A cysteine on a helix, with acidic and hydrophobic side chains nearby, marks this site on 50S ribosomal protein L29 from Bacillaceae. The binder is a nanobody. All structures and binding effects here are computed, so experiments might show something different.

Target sequence: MIYYLFNEKERVQLEDLLCHELIEVRALLDKAEIVGRSDMSKFRALKEKRELLLCLFYKISNNKEERLDL

Starting nanobody and first lead: QLQLVESGGGLVQAGGSMRLSCAASRNFIYYLVGWHRQAPGKQRELVAKILRGRTDYADSVKGRFTISRDNTKNTVYLQMNSLKVEDTAVYYCAATWVTTDREYWGQGTQVTVSS

Predicted starting complex, target first:
């Protein structure tokens, strides 16, 4: 197992990248749902990418936002 | 629940300017916030969106509209310059948490541009 230390500036930059990528992947998944899933391999890859991005986001995000009612 | 309240709409002459505000009931730094508009008889369309430091605009408003965020006031703004009659619509603020599909919408504010 490998551990990395990030300062707050680095954490915020990673958080920004993850937030934007989560939105982009969601948009691609929504488009695939509307047009139909003609390429199931690509659709599964997008879903797997989203799950990885969510995992990364929860590892580095400020827990303060997790207490908000969703 | 996140609550959104739009304000700043009204009547303005073509070529004029107007600023819309969208006030959130809590901190929204992880929310994608967008301004949408719906003219009578037309489908609702995205006008501008902001997530943290990144903004995007519809082609029809690029160079005229600016979306911005003030996190100390939990407010997103839409500055509308060089207004045209075709900008007439009800403008809605919407917010989406980045990890879920749930959207929160304001009630809308009317913008009317007269020639």
């Amino acid at each position: 197992m490998i551990y990395y230390l990030f300062n707050e500036k680095e954490r915020v930059q990673l958080e920004d990248l993850l937030c934007h990528e989560l939105i982009e992947v969601r948009a691609l998944l929504d488009k695939a749902e509307i047009v139909g899933r003609s390429d199931m391999s690509k659709f599964r890859a997008l879903k797997e990418k989203r799950e990885l991005l969510l995992c990364l986001f929860y590892k580095i995000s400020n827990n303060k936002e997790e207490r908000l009612d969703l | 629940q996140l609550q959104l309240v739009e304000s700043g709409g009204g009547l303005v002459q073509a070529g004029g300017s107007m600023r819309l505000s969208c006030a959130a009931s809590r901190n929204f730094i992880y929310y994608l916030v967008g301004w949408h508009r719906q003219a009578p008889g037309k489908q609702r369309e995205l006008v501008a969106k902001i997530l943290r430091g990144r903004t995007d605009y519809a082609d029809s408003v690029k160079g005229r509209f600016t979306i911005s965020r003030d996190n100390t006031k939990n407010t997103v703004y839409l500055q509308m310059n060089s207004l045209k009659v075709e900008d007439t619509a009800v403008y809605y603020c919407a917010a989406t948490w980045v990890t879920t599909d749930r959207e929160y919408w304001g009630q809308g504010t009317q913008v009317t541009v007269s020639s």

Numbering runs sequentially along each chain, not by an antibody scheme. All edits are in the binder.

## Variant 1: three loops

What do I29H in CDR1, R54N in CDR2 and Y104N in CDR3 do? The starting design has no reliable placement on the target, so the original contacts are unknown.

Prediction: Computed binding goes down, and the edits are dropped. This variant cannot be placed either, leaving the loss unexplained.

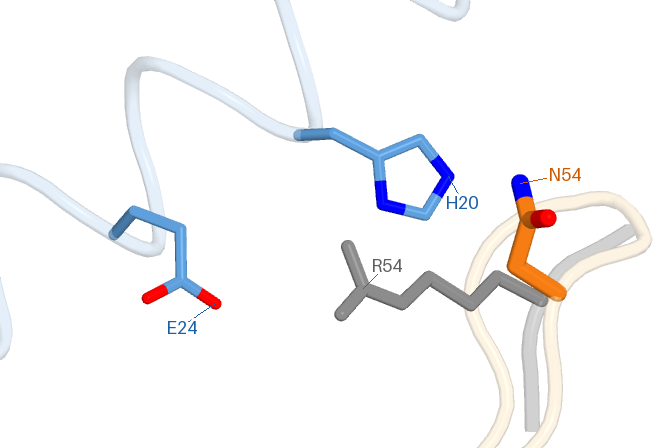
R54N near target H20 and E24, with the old side chain gray, the new one orange and target residues blue. Throughout, dashed lines are the polar contacts of just the one model drawn; only those that persist from model to model count as bonds in the text.

## Variant 2: position 26

Does R26K, exchanging positive side chains in CDR1 of the still unplaced binder, matter?

Prediction: Predicted binding is essentially unchanged, although K26 forms a salt bridge with target D69. The binder keeps R26.

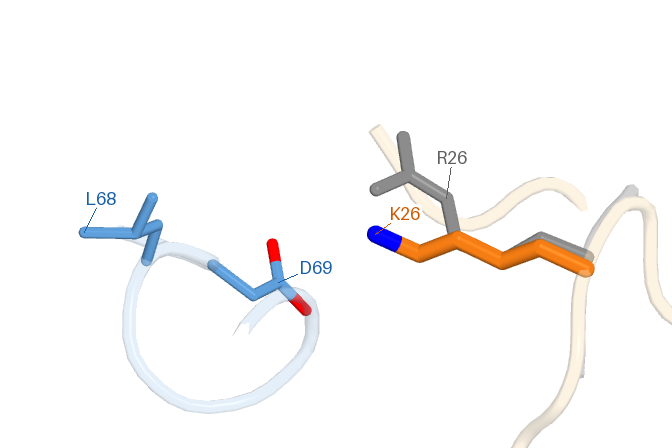
Binder R26K beside target L68 and D69.

## Variant 3: position 54

What about the same exchange in CDR2, R54K, where the arginine's partners are also unknown?

Prediction: Computed binding holds about level. K54 rests against target H20, but the starting design remains the current lead.

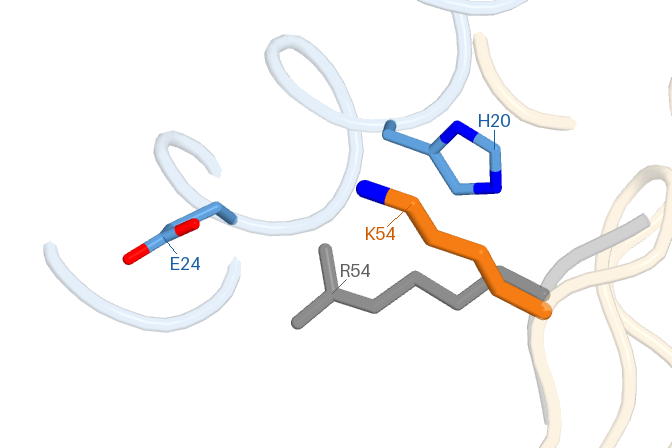
R54K with target H20 and E24.

## Variant 4: position 99

How does T99N fare, replacing a CDR3 threonine of unknown contacts with an amide?

Prediction: There is little change in predicted binding, and the pose remains uncertain. T99 stays.

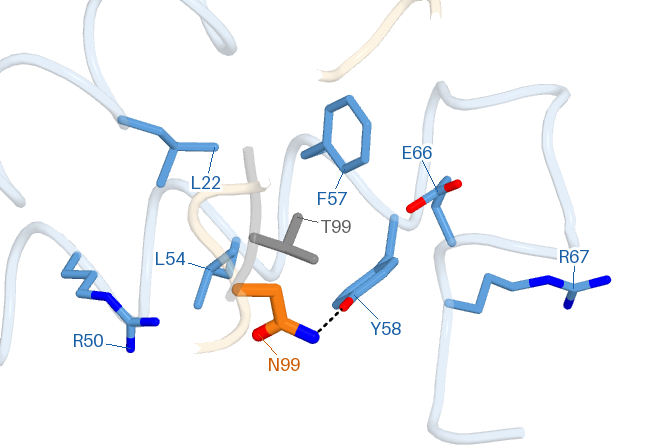
T99N among target R50, L54, F57 and Y58.

## Variant 5: position 31

What follows from Y31H, which shrinks a CDR1 ring whose partners are unknown?

Prediction: Computed binding goes up sharply, and this becomes the current lead. The binder now has a credible pose, yet H31 makes no consistent target contact, so contacts do not explain the gain.

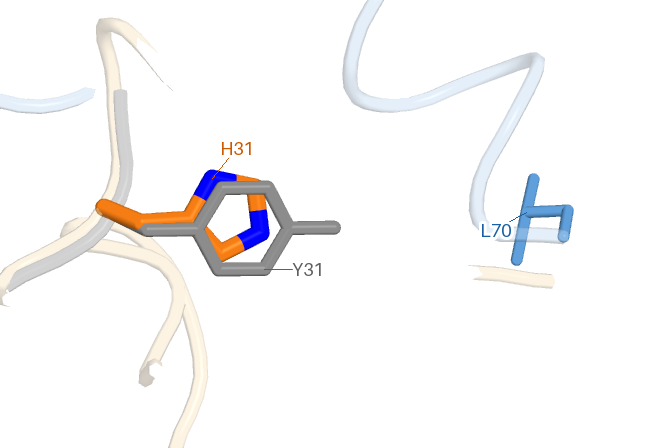
Y31H near target L70.

## Variant 6: position 30

In CDR1, Y30 hydrogen-bonds to target E15 and lies against E15, C19 and F57. What does Y30N do?

Prediction: It is predicted to weaken binding, so Y30 stays. N30 keeps the hydrogen bond and touches target C19 and F57, but no longer packs against E15. A small amide probably fills this space less well, despite new contacts from binder T99 to target Y58 and binder D101 to target R26.

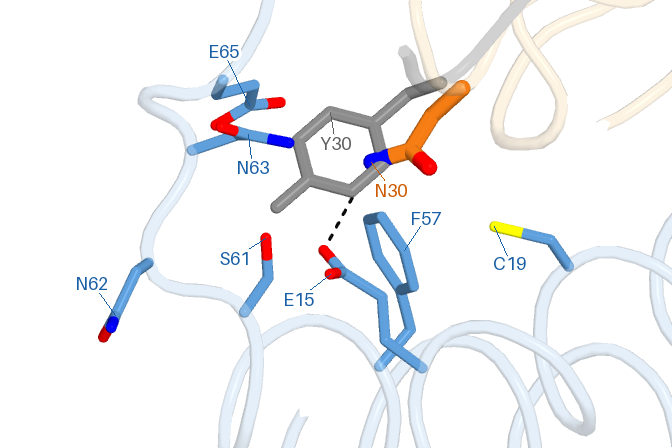
Y30N with target E15, C19 and F57.

## Variant 7: three arginines

Binder R26 grazes target L68, and binder R54 rests on target H20. In CDR2, R52 forms salt bridges with target E15 and D16 and touches C19. What happens with R26V, R52N and R54T?

Prediction: Predicted binding is greatly reduced, and the arginines stay. No dependable pose remains. Losing the charge opposite the acidic pair is a plausible cause, though no edit is isolated.

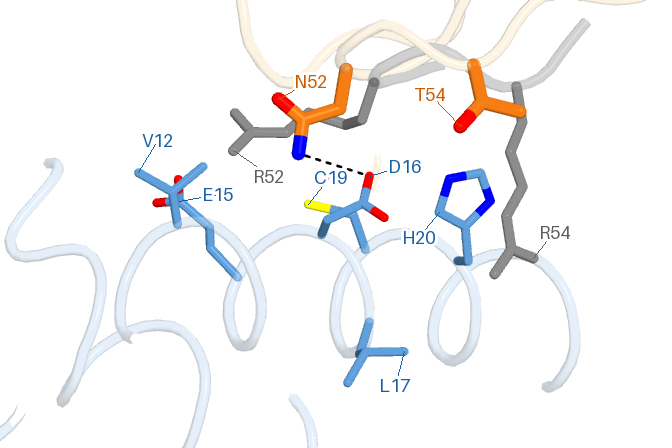
R52N and R54T near target E15, D16, C19 and H20.

## Variant 8: position 97

In CDR3, W97 touches target E66, hydrogen-bonds to target D69 and bonds through its backbone to target R26. How does W97Y compare?

Prediction: Predicted binding is improved, and Y97 joins the current lead. It keeps the contacts with target R26 and E66, while both it and binder Y104 lose hydrogen bonds to D69. These contacts do not account for the gain, though a smaller ring may fit more easily.

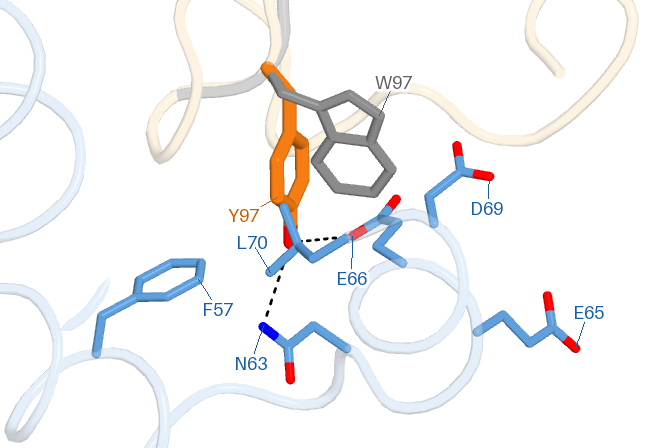
W97Y beside target E66 and D69.

## Variant 9: position 102

R102 in CDR3 hydrogen-bonds to the backbone of target D69. Does R102N make a difference?

Prediction: Computed binding barely moves, and R102 stays. Asparagine makes the same bond, suggesting that the charge is dispensable. Salt bridges also appear from binder R26 to target E65 and binder D101 to target R26.

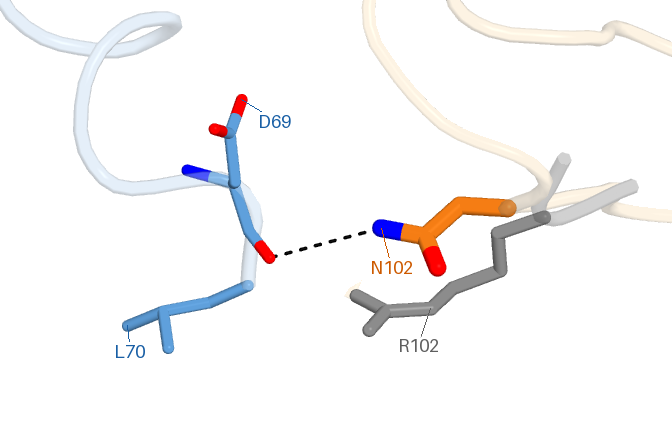
R102N with target D69 and L70.

## Variant 10: position 98

V98 in CDR3 sits among target C19, L22, I23 and F57. What is the effect of V98Y?

Prediction: Computed binding goes down steeply, so V98 is retained. The variant cannot be placed reliably, perhaps because tyrosine is too bulky for this hydrophobic patch between helices.

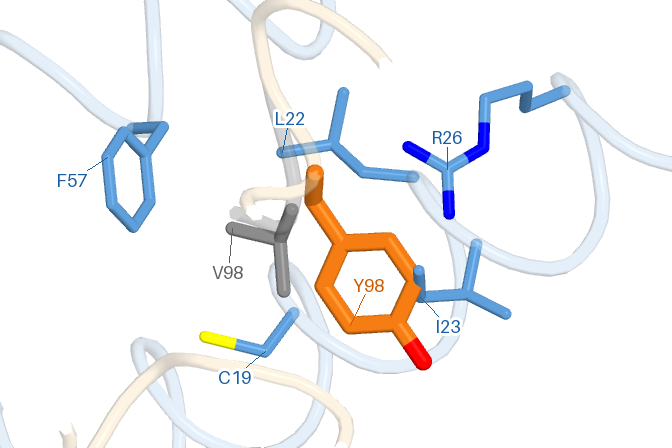
V98Y laid onto the earlier design's pose, with target C19, L22, I23 and F57.

## Variant 11: positions 54, 97 and 98

R54 touches target H20, Y97 contacts target R26 and E66, and V98 occupies the hydrophobic patch. What do R54S, Y97R and V98S do together?

Prediction: They are predicted to weaken binding greatly, and none is kept. S54 hydrogen-bonds to target H20 and R97 pairs with target E66, but S98 loses target L22 and F57. Binder Y30 also loses target S61 and N62. A small polar serine in the hydrophobic patch is a likely culprit, although the other edits may contribute.

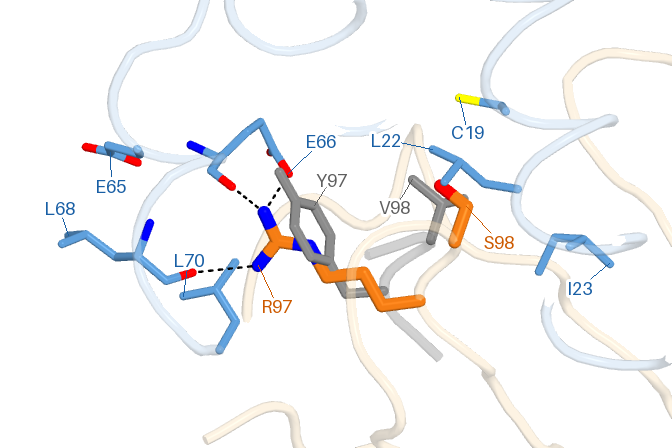
Y97R and V98S with target C19, L22, I23 and E66.

## Variant 12: position 30 again

Y30 now spans target E15, C19, F57, S61, N62, N63 and E66, hydrogen-bonding to E15 and the N62 backbone. How does Y30H fare?

Prediction: Predicted binding is much reduced, and tyrosine stays. H30 hydrogen-bonds to target E15 and E66 but loses S61 through N63, while binder I29 and H31 gain contacts with E66. As with asparagine, the shorter side chain probably covers too little surface.

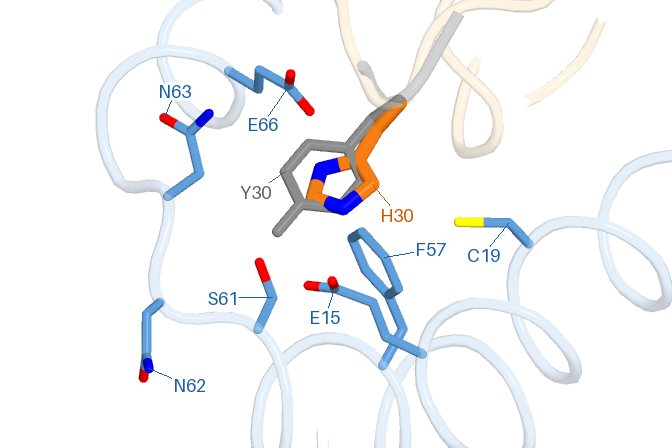
Y30H among target E15, C19, F57, N62 and E66.

## Variant 13: position 96

T96 in CDR3 only brushes target R26. What does the longer side chain of T96Q change?

Prediction: Computed binding stays about the same. Q96 lies against that arginine and hydrogen-bonds to it without evident benefit, so T96 remains.

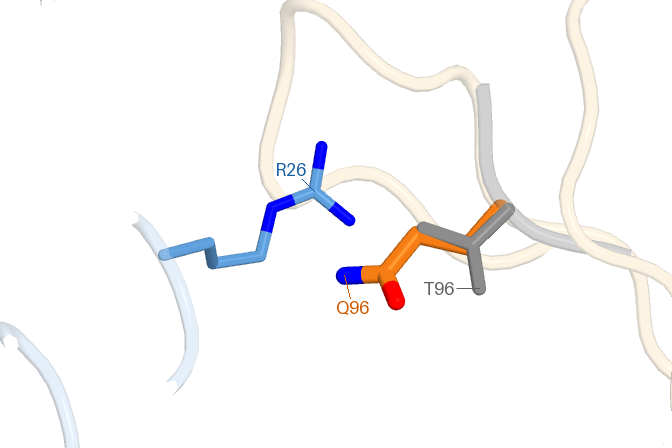
T96Q beside target R26.

## Variant 14: position 97 again

Y97 touches target E66 and bonds through its backbone to target R26. What comes of Y97H?

Prediction: The edit is predicted to strengthen binding and enters the current lead. H97 hydrogen-bonds to the backbone of target E66 and touches R67 and D69. Binder R26, N27 and Y30 gain contacts with target L70, E66 and N63 respectively, while Y30 loses target S61 and N62, and V98 loses target F57. The compact polar ring may let the target's tail settle differently.

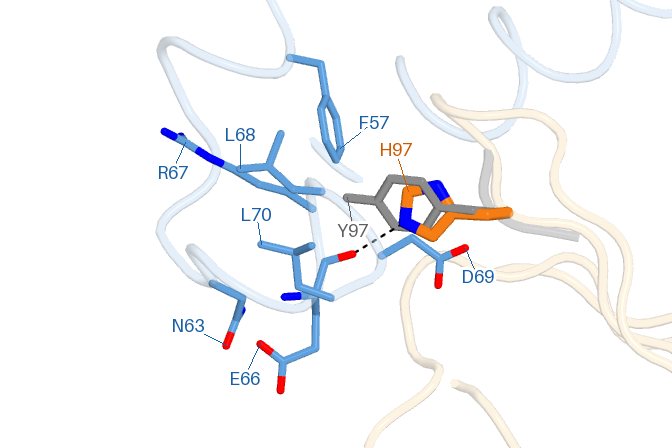
Y97H with target E66, R67 and D69.

## Variant 15: positions 26, 100 and 101

Binder R26 contacts target D69 and L70. In CDR3, T100 hydrogen-bonds to target D69, and D101 forms salt bridges with target R26 and R50. What about R26K, T100L and D101Q?

Prediction: Predicted binding is roughly unchanged, and the current lead stands. K26 has no stable partner, L100 contacts target R26 and L70, and Q101 rests on target R26. The lost salt bridges may matter little, or be offset by gains such as binder V98 regaining target F57.

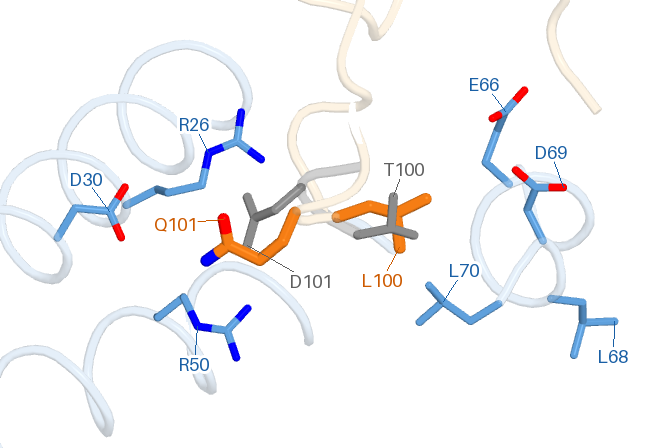
T100L and D101Q near target R26, R50, D69 and L70.

## Variant 16: positions 29, 31 and 100

I29 lightly touches target N63, while H31 and T100 both hydrogen-bond to target D69. What do I29Q, H31Y and T100S bring?

Prediction: Computed binding goes up, and all three are carried forward. Q29 hydrogen-bonds to target E66, and Y31 and S100 keep the D69 bonds. Binder Q1 gains a backbone bond with target L70, and binder R26 shifts to the backbone of target E65 and L68. Better polar pairing along the tail may help, but no single edit can be credited. Tyrosine's return suggests that the preference at position 31 depends on its neighbours.

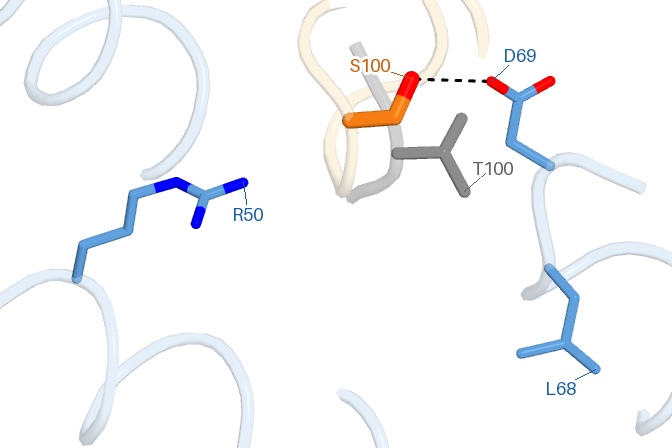
T100S with target R50, L68 and D69.

## Variant 17: positions 52, 100 and 101

R52 pairs with target E15 and D16, S100 hydrogen-bonds to target D69, and D101 skims target R26. How do R52Y, S100Q and D101E fare?

Prediction: Predicted binding is reduced, and the edits are dropped. Y52 hydrogen-bonds to target E15 but cannot form salt bridges, although binder R54 picks up D16. Q100 loses target D69, and E101 approaches the similarly negative target D30. Any of these changes could contribute.

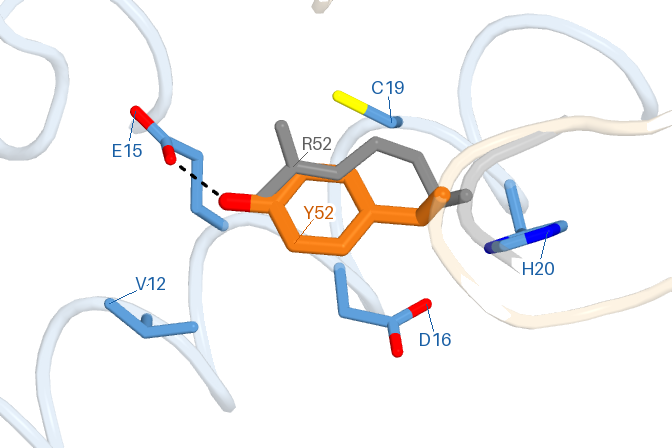
R52Y beside target V12, E15, D16 and C19.

## The best design

Variant 16 ranks highest, with predicted binding far above the start. Its net edits are I29Q, W97H and T100S.

Final sequence: QLQLVESGGGLVQAGGSMRLSCAASRNFQYYLVGWHRQAPGKQRELVAKILRGRTDYADSVKGRFTISRDNTKNTVYLQMNSLKVEDTAVYYCAATHVTSDREYWGQGTQVTVSS

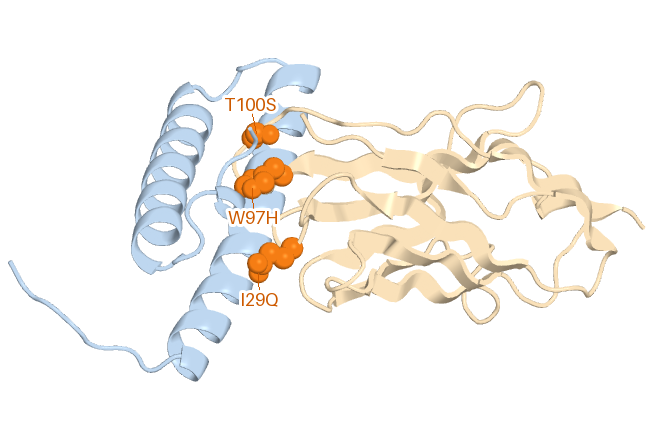
The whole final complex, with the target pale blue, the binder pale orange and side chains that differ from the start as orange spheres.

## What does this target want from a binder?

The predictions favor a compact hydrophobic side chain, valine, at binder position 98 against target C19, L22, I23 and F57, and tyrosine at position 30 reaching across target E15, C19 and F57. Binder L32, L51 and T99 extend this packing in the model. Arginine at position 52 appears to suit target E15 and D16, though it is only ever changed alongside other residues.

Along the target's acidic tail, the predictions favor hydrogen-bond donors: histidine over tyrosine over tryptophan at binder position 97, and Q29, Y31 and S100 as a set. Positions 96 and 102 tolerate the polar replacements tried. The predictions argue against shortening Y30, putting a bulky ring at 98 and, less certainly, placing serine at 98 or removing the charge at 52.